The starting design is a 119-residue nanobody modelled against a metal-dependent transcriptional regulator from Bacillaceae, or possibly one domain of it. Every structure and outcome here comes from prediction, not from an assay.

Target sequence: MLTSVMKQYMKHIYLLADPTDQVIPLQVANALGVYPSAVSRMTRKLADYGLIKYEHYRNLRLTKEGKQLGQTLVKHH

Starting design: QVKLQESGGGLVQPGESLTLSCAVSVRISSFNTVGWYRQAPGKQREMVASIFSNGLLDYLDSVKGRFTVSRDNTKNTVKLQMNSLKPEDTAIYYCNARYVSDYYKYDYWGQGTQVTVSS

Modelled complex:
């Protein structure tokens, strides 16, 4: 079950992702105004849901499912 | 119209250096991210180096320590200093600039400049 906070994270990750679908966790922390530890805990949950995956050297990557969800969440406003 | 124009590509030998330059038709400070991507024949495009609006830099692991990305807000240019070039660095290099809003993201691309490092 996706929580409101998980959806908020996925919206920001989607918007911050570069043209190769990568995003830096520090960008997410800065955009949400949270500590890096909160991002780390949440991105583990998001990875468990198959919405992101970890890359080497601190980067995250959107999965196809994560990209689709992010697009949907952006369109809801 | 946002336009990006790369220059500085060419043919070099291993161990040599090149400097790529990207002229941007609008203020670089208008973008959330500027940087360089590359694509070798038969491979996917990959991020090489990025500068975020807050000054944070990100580099592809294989170029770290050899490449340096910078921007000049006065001249509206983004540069990539490429040292200790290897045959594996052979690719078309693209300048990219990205807008991000609460609702939207846009990418602007240059036409690319070829870098060839002889083997």
């Amino acid at each position: 079950m996706l929580t409101s906070v998980m959806k908020q994270y996925m919206k920001h990750i989607y918007l911050l992702a570069d043209p190769t679908d990568q995003v830096i966790p520090l960008q997410v922390a800065n955009a949400l105004g949270v500590y890096p530890s909160a991002v780390s805990r949440m991105t583990r949950k998001l990875a468990d849901y198959g919405l992101i995956k970890y890359e080497h050297y601190r980067n995250l990557r959107l999965t196809k499912e994560g990209k689709q969800l992010g697009q949907t969440l952006v369109k809801h406003h | 119209q946002v336009k990006l124009q790369e220059s500085g590509g060419g043919l070099v030998q291993p161990g040599e250096s090149l400097t790529l330059s990207c002229a941007v038709s609008v203020r670089i400070s208008s973008f959330n991210t500027v940087g360089w991507y590359r694509q070798a024949p038969g491979k996917q495009r990959e991020m090489v180096a990025s500068i975020f609006s807050n000054g944070l830099l990100d580099y592809l692991d294989s170029v770290k320590g050899r490449f340096t990305v910078s921007r000049d807000n006065t001249k509206n240019t983004v540069k990539l200093q490429m040292n200790s070039l290897k045959p594996e660095d052979t690719a078309i290099y693209y300048c990219n600039a990205r807008y991000v809003s609460d609702y939207y993201k846009y990418d602007y691309w240059g036409q690319g400049t070829q870098v060839t490092v002889s083997s």

Numbering runs sequentially along each chain, without an antibody scheme. The nanobody's CDR3 lies across the target's Tyr14 to Pro19, where a helix gives way to a loop. Framework Tyr37 hydrogen-bonds to target Asp18, while CDR2 rests against target Ile24 and Gln27. Each variant mutates the nanobody and is compared with the incumbent, the best design so far.

## Variant 1

Phe52Ile changes a CDR2 residue packed against target Ile24 and Gln27, and Tyr103Asn a CDR3 residue resting on target His77. Predicted binding moves neither up nor down, and the starting design stays. Ile52 keeps both contacts, while Asn103 only grazes target Lys11, Leu15 and Val74. Neither ring appears essential in this background.

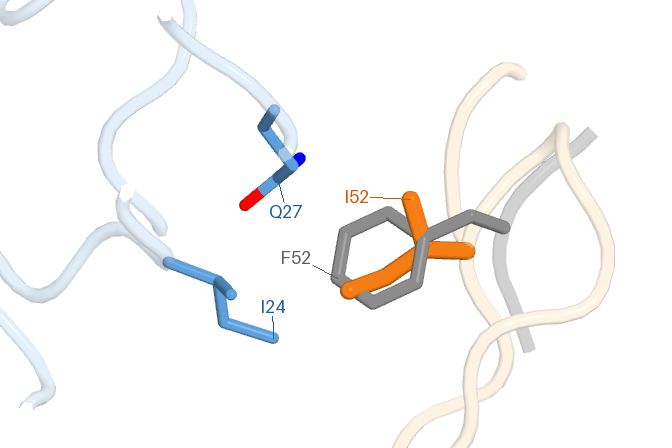
Phe52Ile beside target Ile24 and Gln27, with the old side chain gray, the new one orange and target residues blue. In every panel, a dashed line is a polar contact in that particular model; the description keeps to bonds found in a majority of the models.

## Variant 2

Arg98Gln and Ser101Met both fall in CDR3. Arg98 hydrogen-bonds to the backbone of target Leu16 and Ala17 and packs against Asp18 and Pro19; Ser101 skims target Leu15. The pair is predicted to be highly detrimental to binding. No reliable pose emerges. Arginine can donate hydrogen bonds to several carbonyls at a helix end, which shorter, neutral glutamine may fail to do.

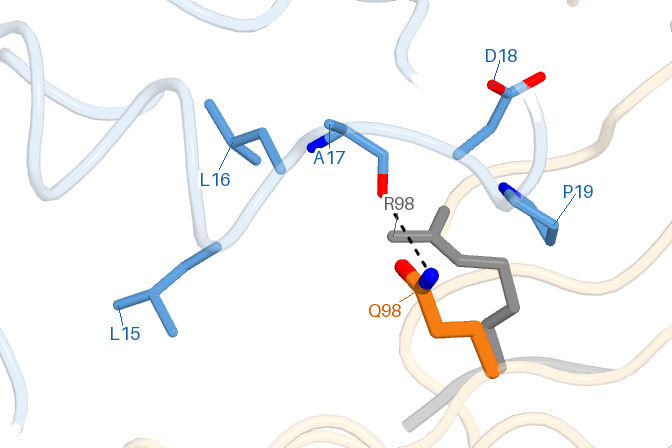
Arg98Gln with target Leu15 to Pro19.

## Variant 3

Phe52Leu and Tyr103His replace the rings lying against target Ile24 and Gln27, and against His77, respectively. On this prediction, binding would be about the same, so the incumbent stands. Leu52 retains only target Gln27, and His103 brushes Val74, again suggesting some tolerance at these positions.

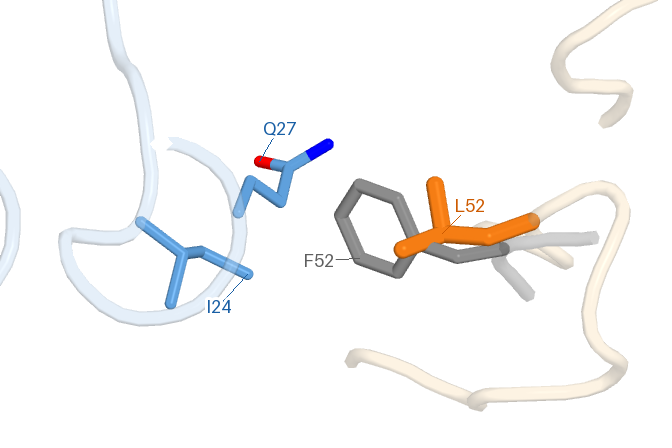
Phe52Leu with target Ile24 and Gln27.

## Variant 4

Arg98Lys alters the hydrogen-bond donor to target Leu16 and Ala17, and Tyr103Ile the contact with target His77. Modelled binding drops sharply. The complex has no dependable arrangement. Lysine preserves the charge but lacks arginine's broad guanidinium group, so geometry may matter, although Ile103 could also contribute.

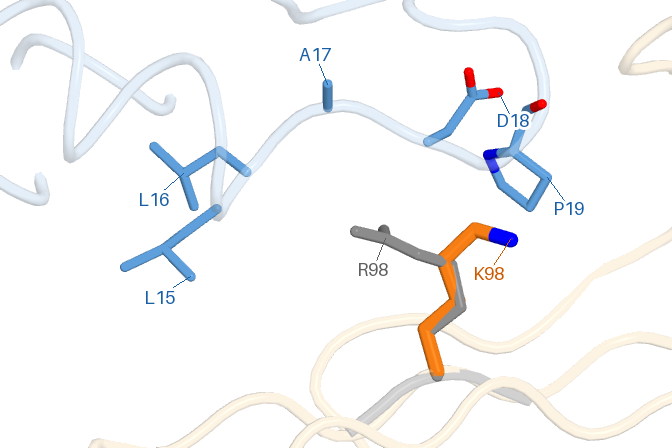
Arg98Lys, laid onto the earlier pose, with target Leu15 to Pro19.

## Variant 5

Tyr103Gln, beside target His77, accompanies Lys105Met. In CDR3, Lys105 hydrogen-bonds to the backbone of target Tyr14 and Ala17 and packs against Tyr14 and Leu15. The mutations are predicted to harm binding severely. The nanobody's placement becomes uncertain. Methionine approximates lysine's length without its ammonium group, making the lost hydrogen bonds a plausible cause.

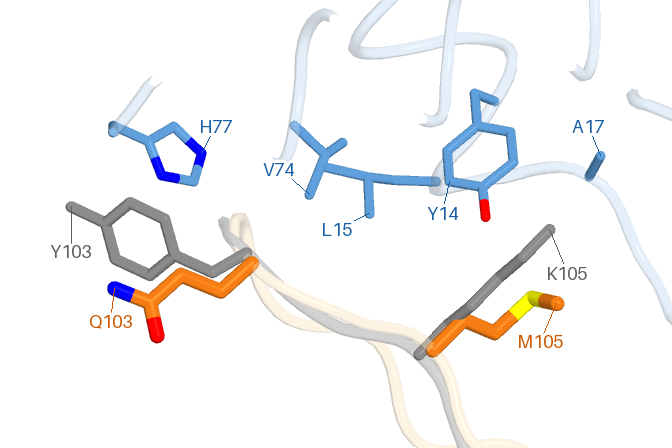
Lys105Met and Tyr103Gln, laid onto the earlier pose, with target Tyr14, Leu15, Ala17, Val74 and His77.

## Variant 6

Arg98Asp reverses the charge facing target Leu16 and Ala17, while Asp102Trp enlarges a CDR3 residue grazing target Lys11, Leu15 and His77. Computed binding would be much weaker. No trustworthy pose results. Aspartate cannot donate arginine's hydrogen bonds and might repel target Asp18; the tryptophan's share is unknown.

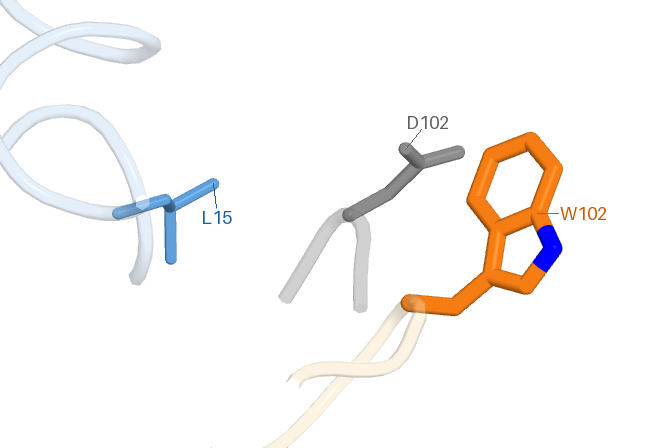
Asp102Trp, laid onto the earlier pose, with target Leu15.

## Variant 7

Asn32Leu changes a CDR1 residue with no consistent target contact, and Leu56Phe a CDR2 residue just reaching target Ile24 and Leu26. Predicted binding rises substantially, and both mutations enter the incumbent. Leu32 now brushes target Leu16, and Phe56 packs against Ile24. Added hydrophobic coverage may explain the gain, though neither mutation can be credited alone.

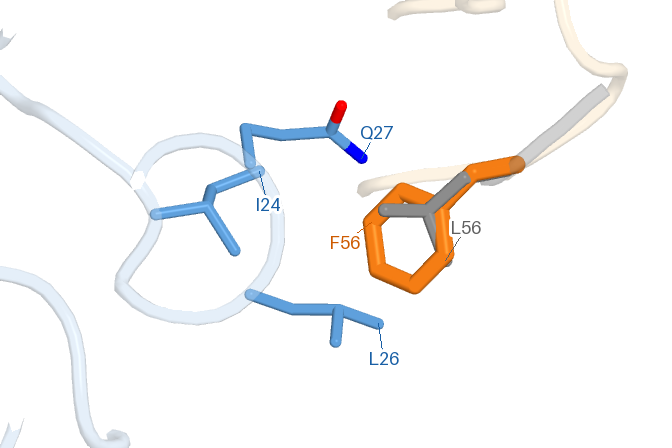
Leu56Phe with target Ile24, Leu26 and Gln27.

## Variant 8

Phe56Arg replaces the ring against target Ile24. Arg98Thr replaces a side chain that now hydrogen-bonds to the backbone of target Leu15, Leu16 and Ala17. The combination is predicted to be very damaging to binding. It yields no credible pose. Threonine is probably too short to span those backbone groups, and arginine may suit the nonpolar patch poorly.

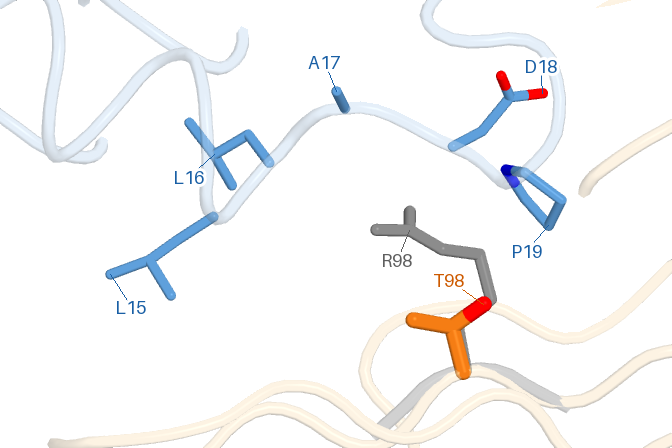
Arg98Thr, laid onto the earlier pose, with target Leu15 to Pro19.

## Variant 9

Asn54Ser shortens a CDR2 residue skimming target Gln27 and Asn30, and Tyr106Ala trims a CDR3 residue without a lasting target contact. On this prediction, binding would be stronger, and both are carried forward. Neither new residue steadily touches the target, but the nanobody's Tyr103 gains packing against target Lys11. The benefit may be indirect, through the way the loops settle.

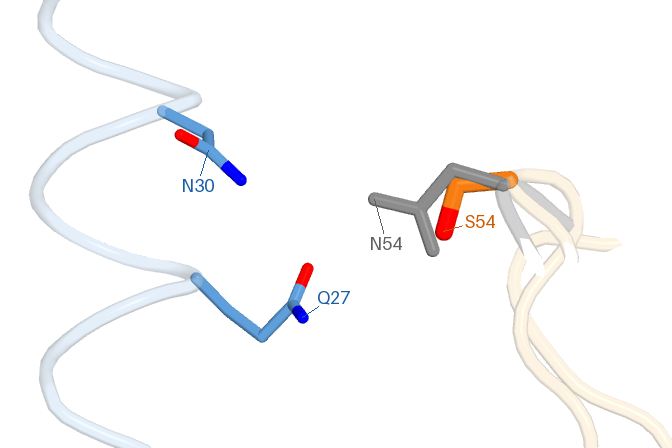
Asn54Ser with target Gln27 and Asn30.

## Variant 10

Phe56Leu restores leucine where the ring now only grazes target Ile24 and Gln27. Lys105Val replaces the donor to target Tyr14 and Ala17. Modelled binding falls steeply. The pose is unresolved. Since leucine at 56 supported a pose in the starting design, valine's inability to make those hydrogen bonds is the likelier explanation.

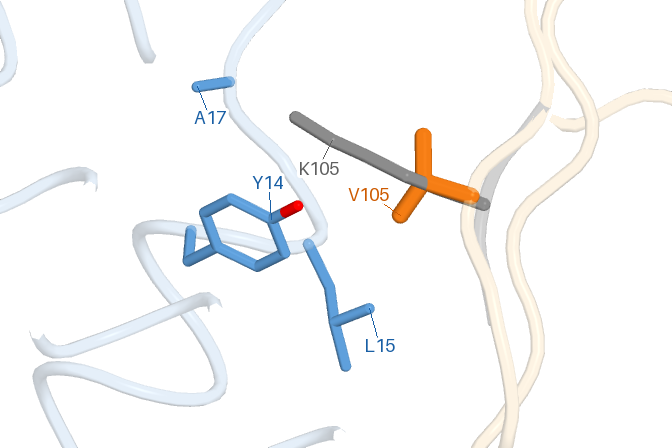
Lys105Val, laid onto the earlier pose, with target Tyr14, Leu15 and Ala17.

## Variant 11

Arg98Trp replaces the donor to target Leu16 and Ala17, and Asp107Tyr a CDR3 residue against target Pro19. Together they are predicted to be detrimental to binding. Trp98 packs against target Leu16, Ala17 and Asp18, while Tyr107 hydrogen-bonds to the backbone of Ala17 and Asp18 and packs against Asp18 and Pro19. These contacts may partly compensate for arginine's, since a pose survives.

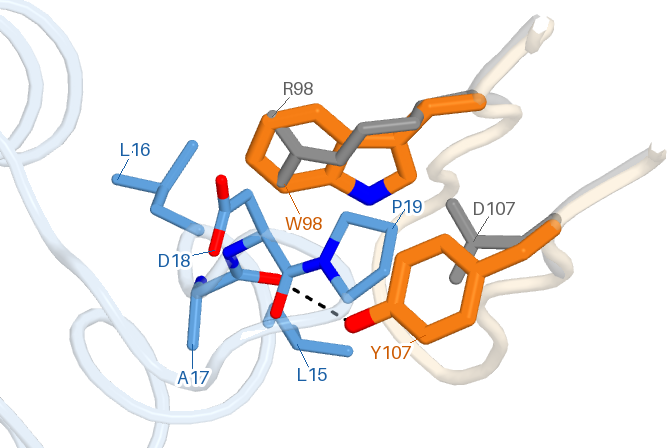
Arg98Trp and Asp107Tyr with target Leu15 to Pro19.

## Variant 12

Phe56Pro changes the residue grazing target Ile24 and Gln27. Tyr103Ile removes a ring that now packs against target Lys11, Val74 and His77 and hydrogen-bonds to His77. Predicted binding would be far weaker. Pro56 has no stable contact, and Ile103 merely brushes target Val74. Tyr103 seems to contribute more than it did initially, although proline could also distort CDR2.

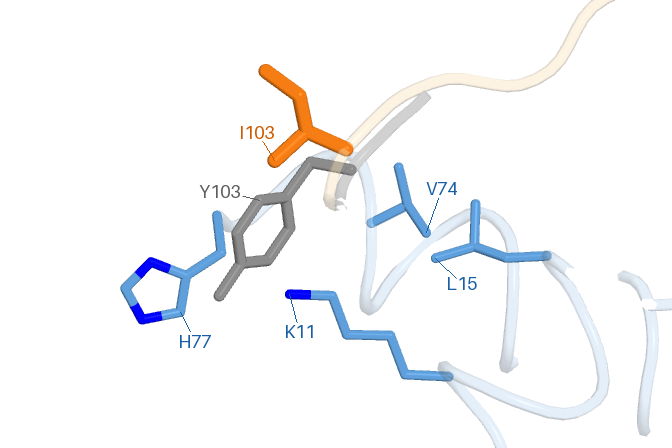
Tyr103Ile with target Lys11, Leu15, Val74 and His77.

## Variant 13

Arg98Asn shortens the side chain bonded to target Leu16 and Ala17, while Ser101Thr adds a methyl group near target Leu15. Computed binding moves strongly downward. No convincing complex forms. Asparagine can donate hydrogen bonds but probably lacks the necessary reach and charge.

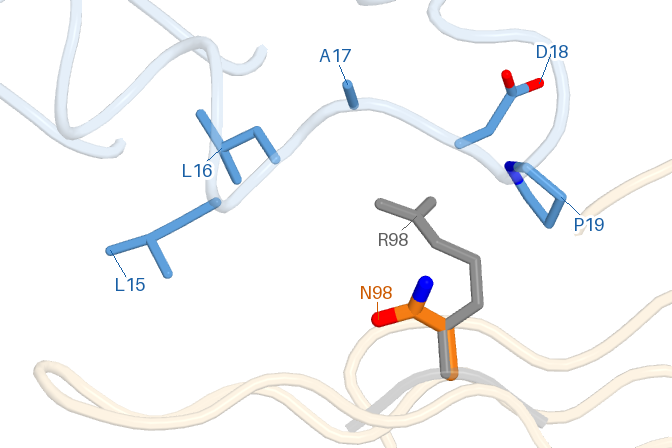
Arg98Asn with target Leu15 to Pro19.

## Variant 14

Asp58Val changes a CDR2 residue against target Ile24, and Tyr103Leu the ring spanning target Lys11, Val74 and His77. The predicted effect on binding is strongly unfavorable. Val58 keeps its contact, whereas Leu103 only skims target Val74. Lost packing and hydrogen bonding at 103 offer the more visible explanation.

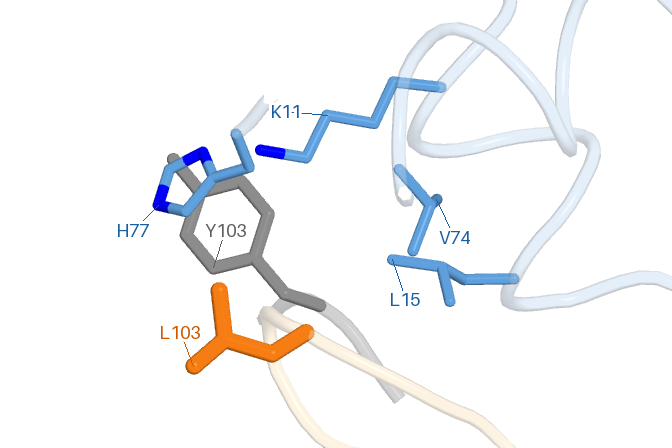
Tyr103Leu with target Lys11, Leu15, Val74 and His77.

## Variant 15

Arg98Leu and Lys105Leu replace both basic residues bonded to the target backbone at Tyr14, Leu16 and Ala17. On this prediction, binding would be greatly weakened. The nanobody finds no well-defined position, presumably because leucine side chains supply none of those hydrogen bonds.

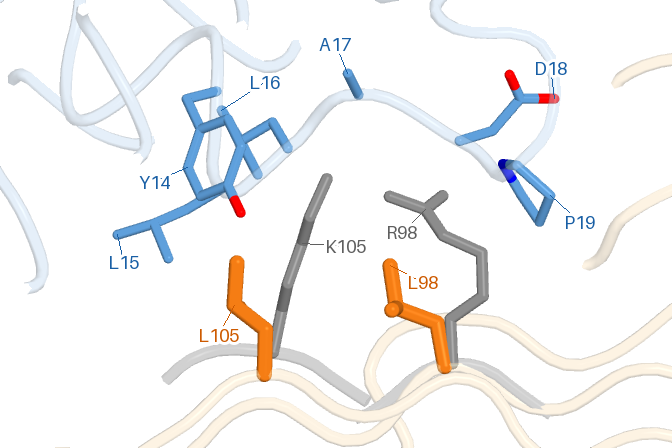
Lys105Leu and Arg98Leu, laid onto the earlier pose, with target Tyr14 to Pro19.

## Variant 16

Phe52Val and Phe56Ile replace both CDR2 rings near target Ile24 and Gln27, the first packed and the second lightly touching. Modelled binding declines steeply. Val52 keeps only target Gln27, Ile56 packs against Ile24 and Leu26, and the nanobody's Asp58 gains a hydrogen bond to target Asn59. These contacts do not readily explain so large a loss.

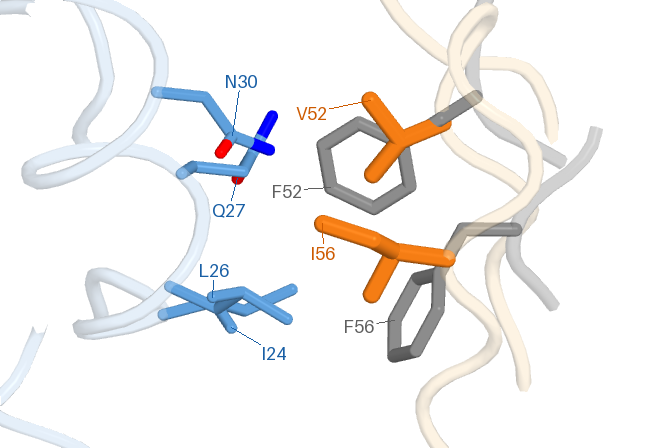
Phe56Ile and Phe52Val with target Ile24, Leu26, Gln27 and Asn30.

## Variant 17

Phe52Asn puts a polar group against target Ile24 and Gln27, while Tyr103Leu replaces the ring on target Lys11, Val74 and His77. The pair is predicted to impair binding severely. Asn52 makes no persistent contact, and Leu103 retains only packing against target His77. Weakening two separate patches probably compounds the damage.

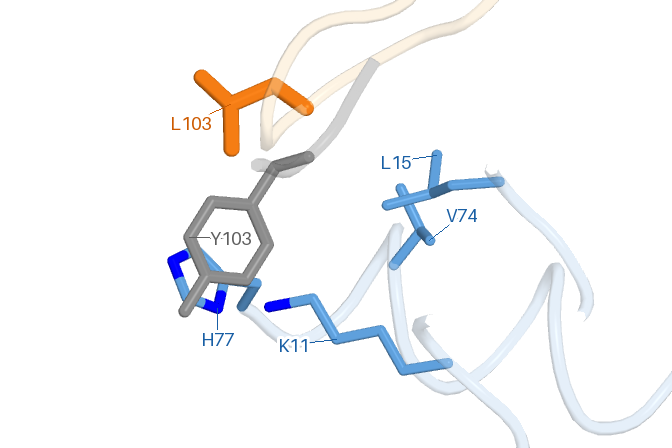
Tyr103Leu with target Lys11, Leu15, Val74 and His77.

## Variant 18

Tyr103Ser shrinks the residue spanning target Lys11, Val74 and His77, and Asp107Ile changes the one against target Pro19. Predicted binding would be weaker. Ile107 still packs against Pro19, but Ser103 only grazes target Leu15, Val74 and His77, suggesting that a hydroxyl without the ring's reach is insufficient.

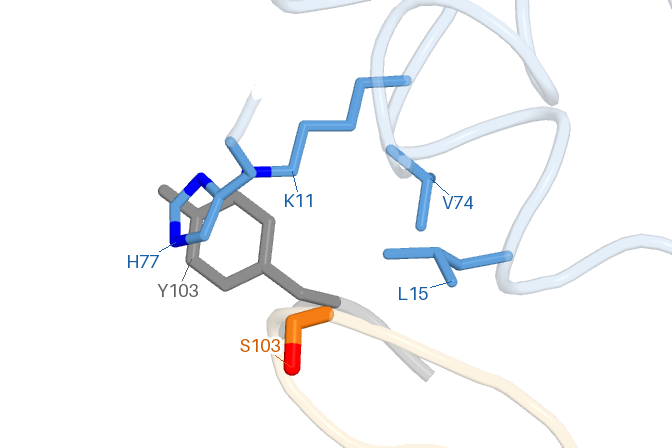
Tyr103Ser with target Lys11, Leu15, Val74 and His77.

## What the predictions favor

The best design is variant 9, carrying Asn32Leu, Asn54Ser, Leu56Phe and Tyr106Ala. Its predicted binding is far better than that of the start, with moderate confidence in the interface.

Final design: QVKLQESGGGLVQPGESLTLSCAVSVRISSFLTVGWYRQAPGKQREMVASIFSSGFLDYLDSVKGRFTVSRDNTKNTVKLQMNSLKPEDTAIYYCNARYVSDYYKADYWGQGTQVTVSS

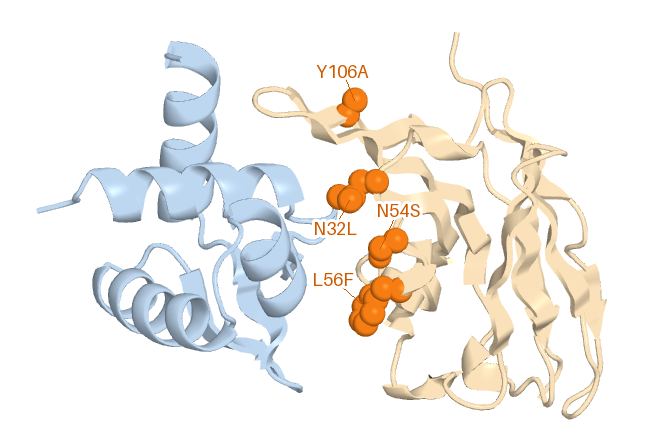
The final complex, with the target pale blue, the nanobody pale orange and side chains differing from the start shown as orange spheres.

The predictions favor long, positively charged donors, Arg98 and Lys105, aimed at the target backbone at Tyr14, Leu16 and Ala17. Every variant replacing either fares worse, even with lysine at 98, though each also carries a second mutation. Around this core, the nanobody's Tyr37, Asp107 and Trp109 enclose target Pro19, Val100 covers target Leu15, and Asp61 hydrogen-bonds to target Tyr57.

Beside target Ile24 and Gln27, the predictions favor substantial hydrophobic side chains at 52 and 56, with phenylalanine at both in the best design. They also favor Leu32 near target Leu16, and small residues at 54 and 106, each supported only as part of a pair. Tyr103, replaceable at first, appears worth keeping once it bridges target Lys11, Val74 and His77. The changes to avoid are shortening or neutralizing the backbone donors, removing both CDR2 rings together, and giving up that tyrosine once it is fully engaged.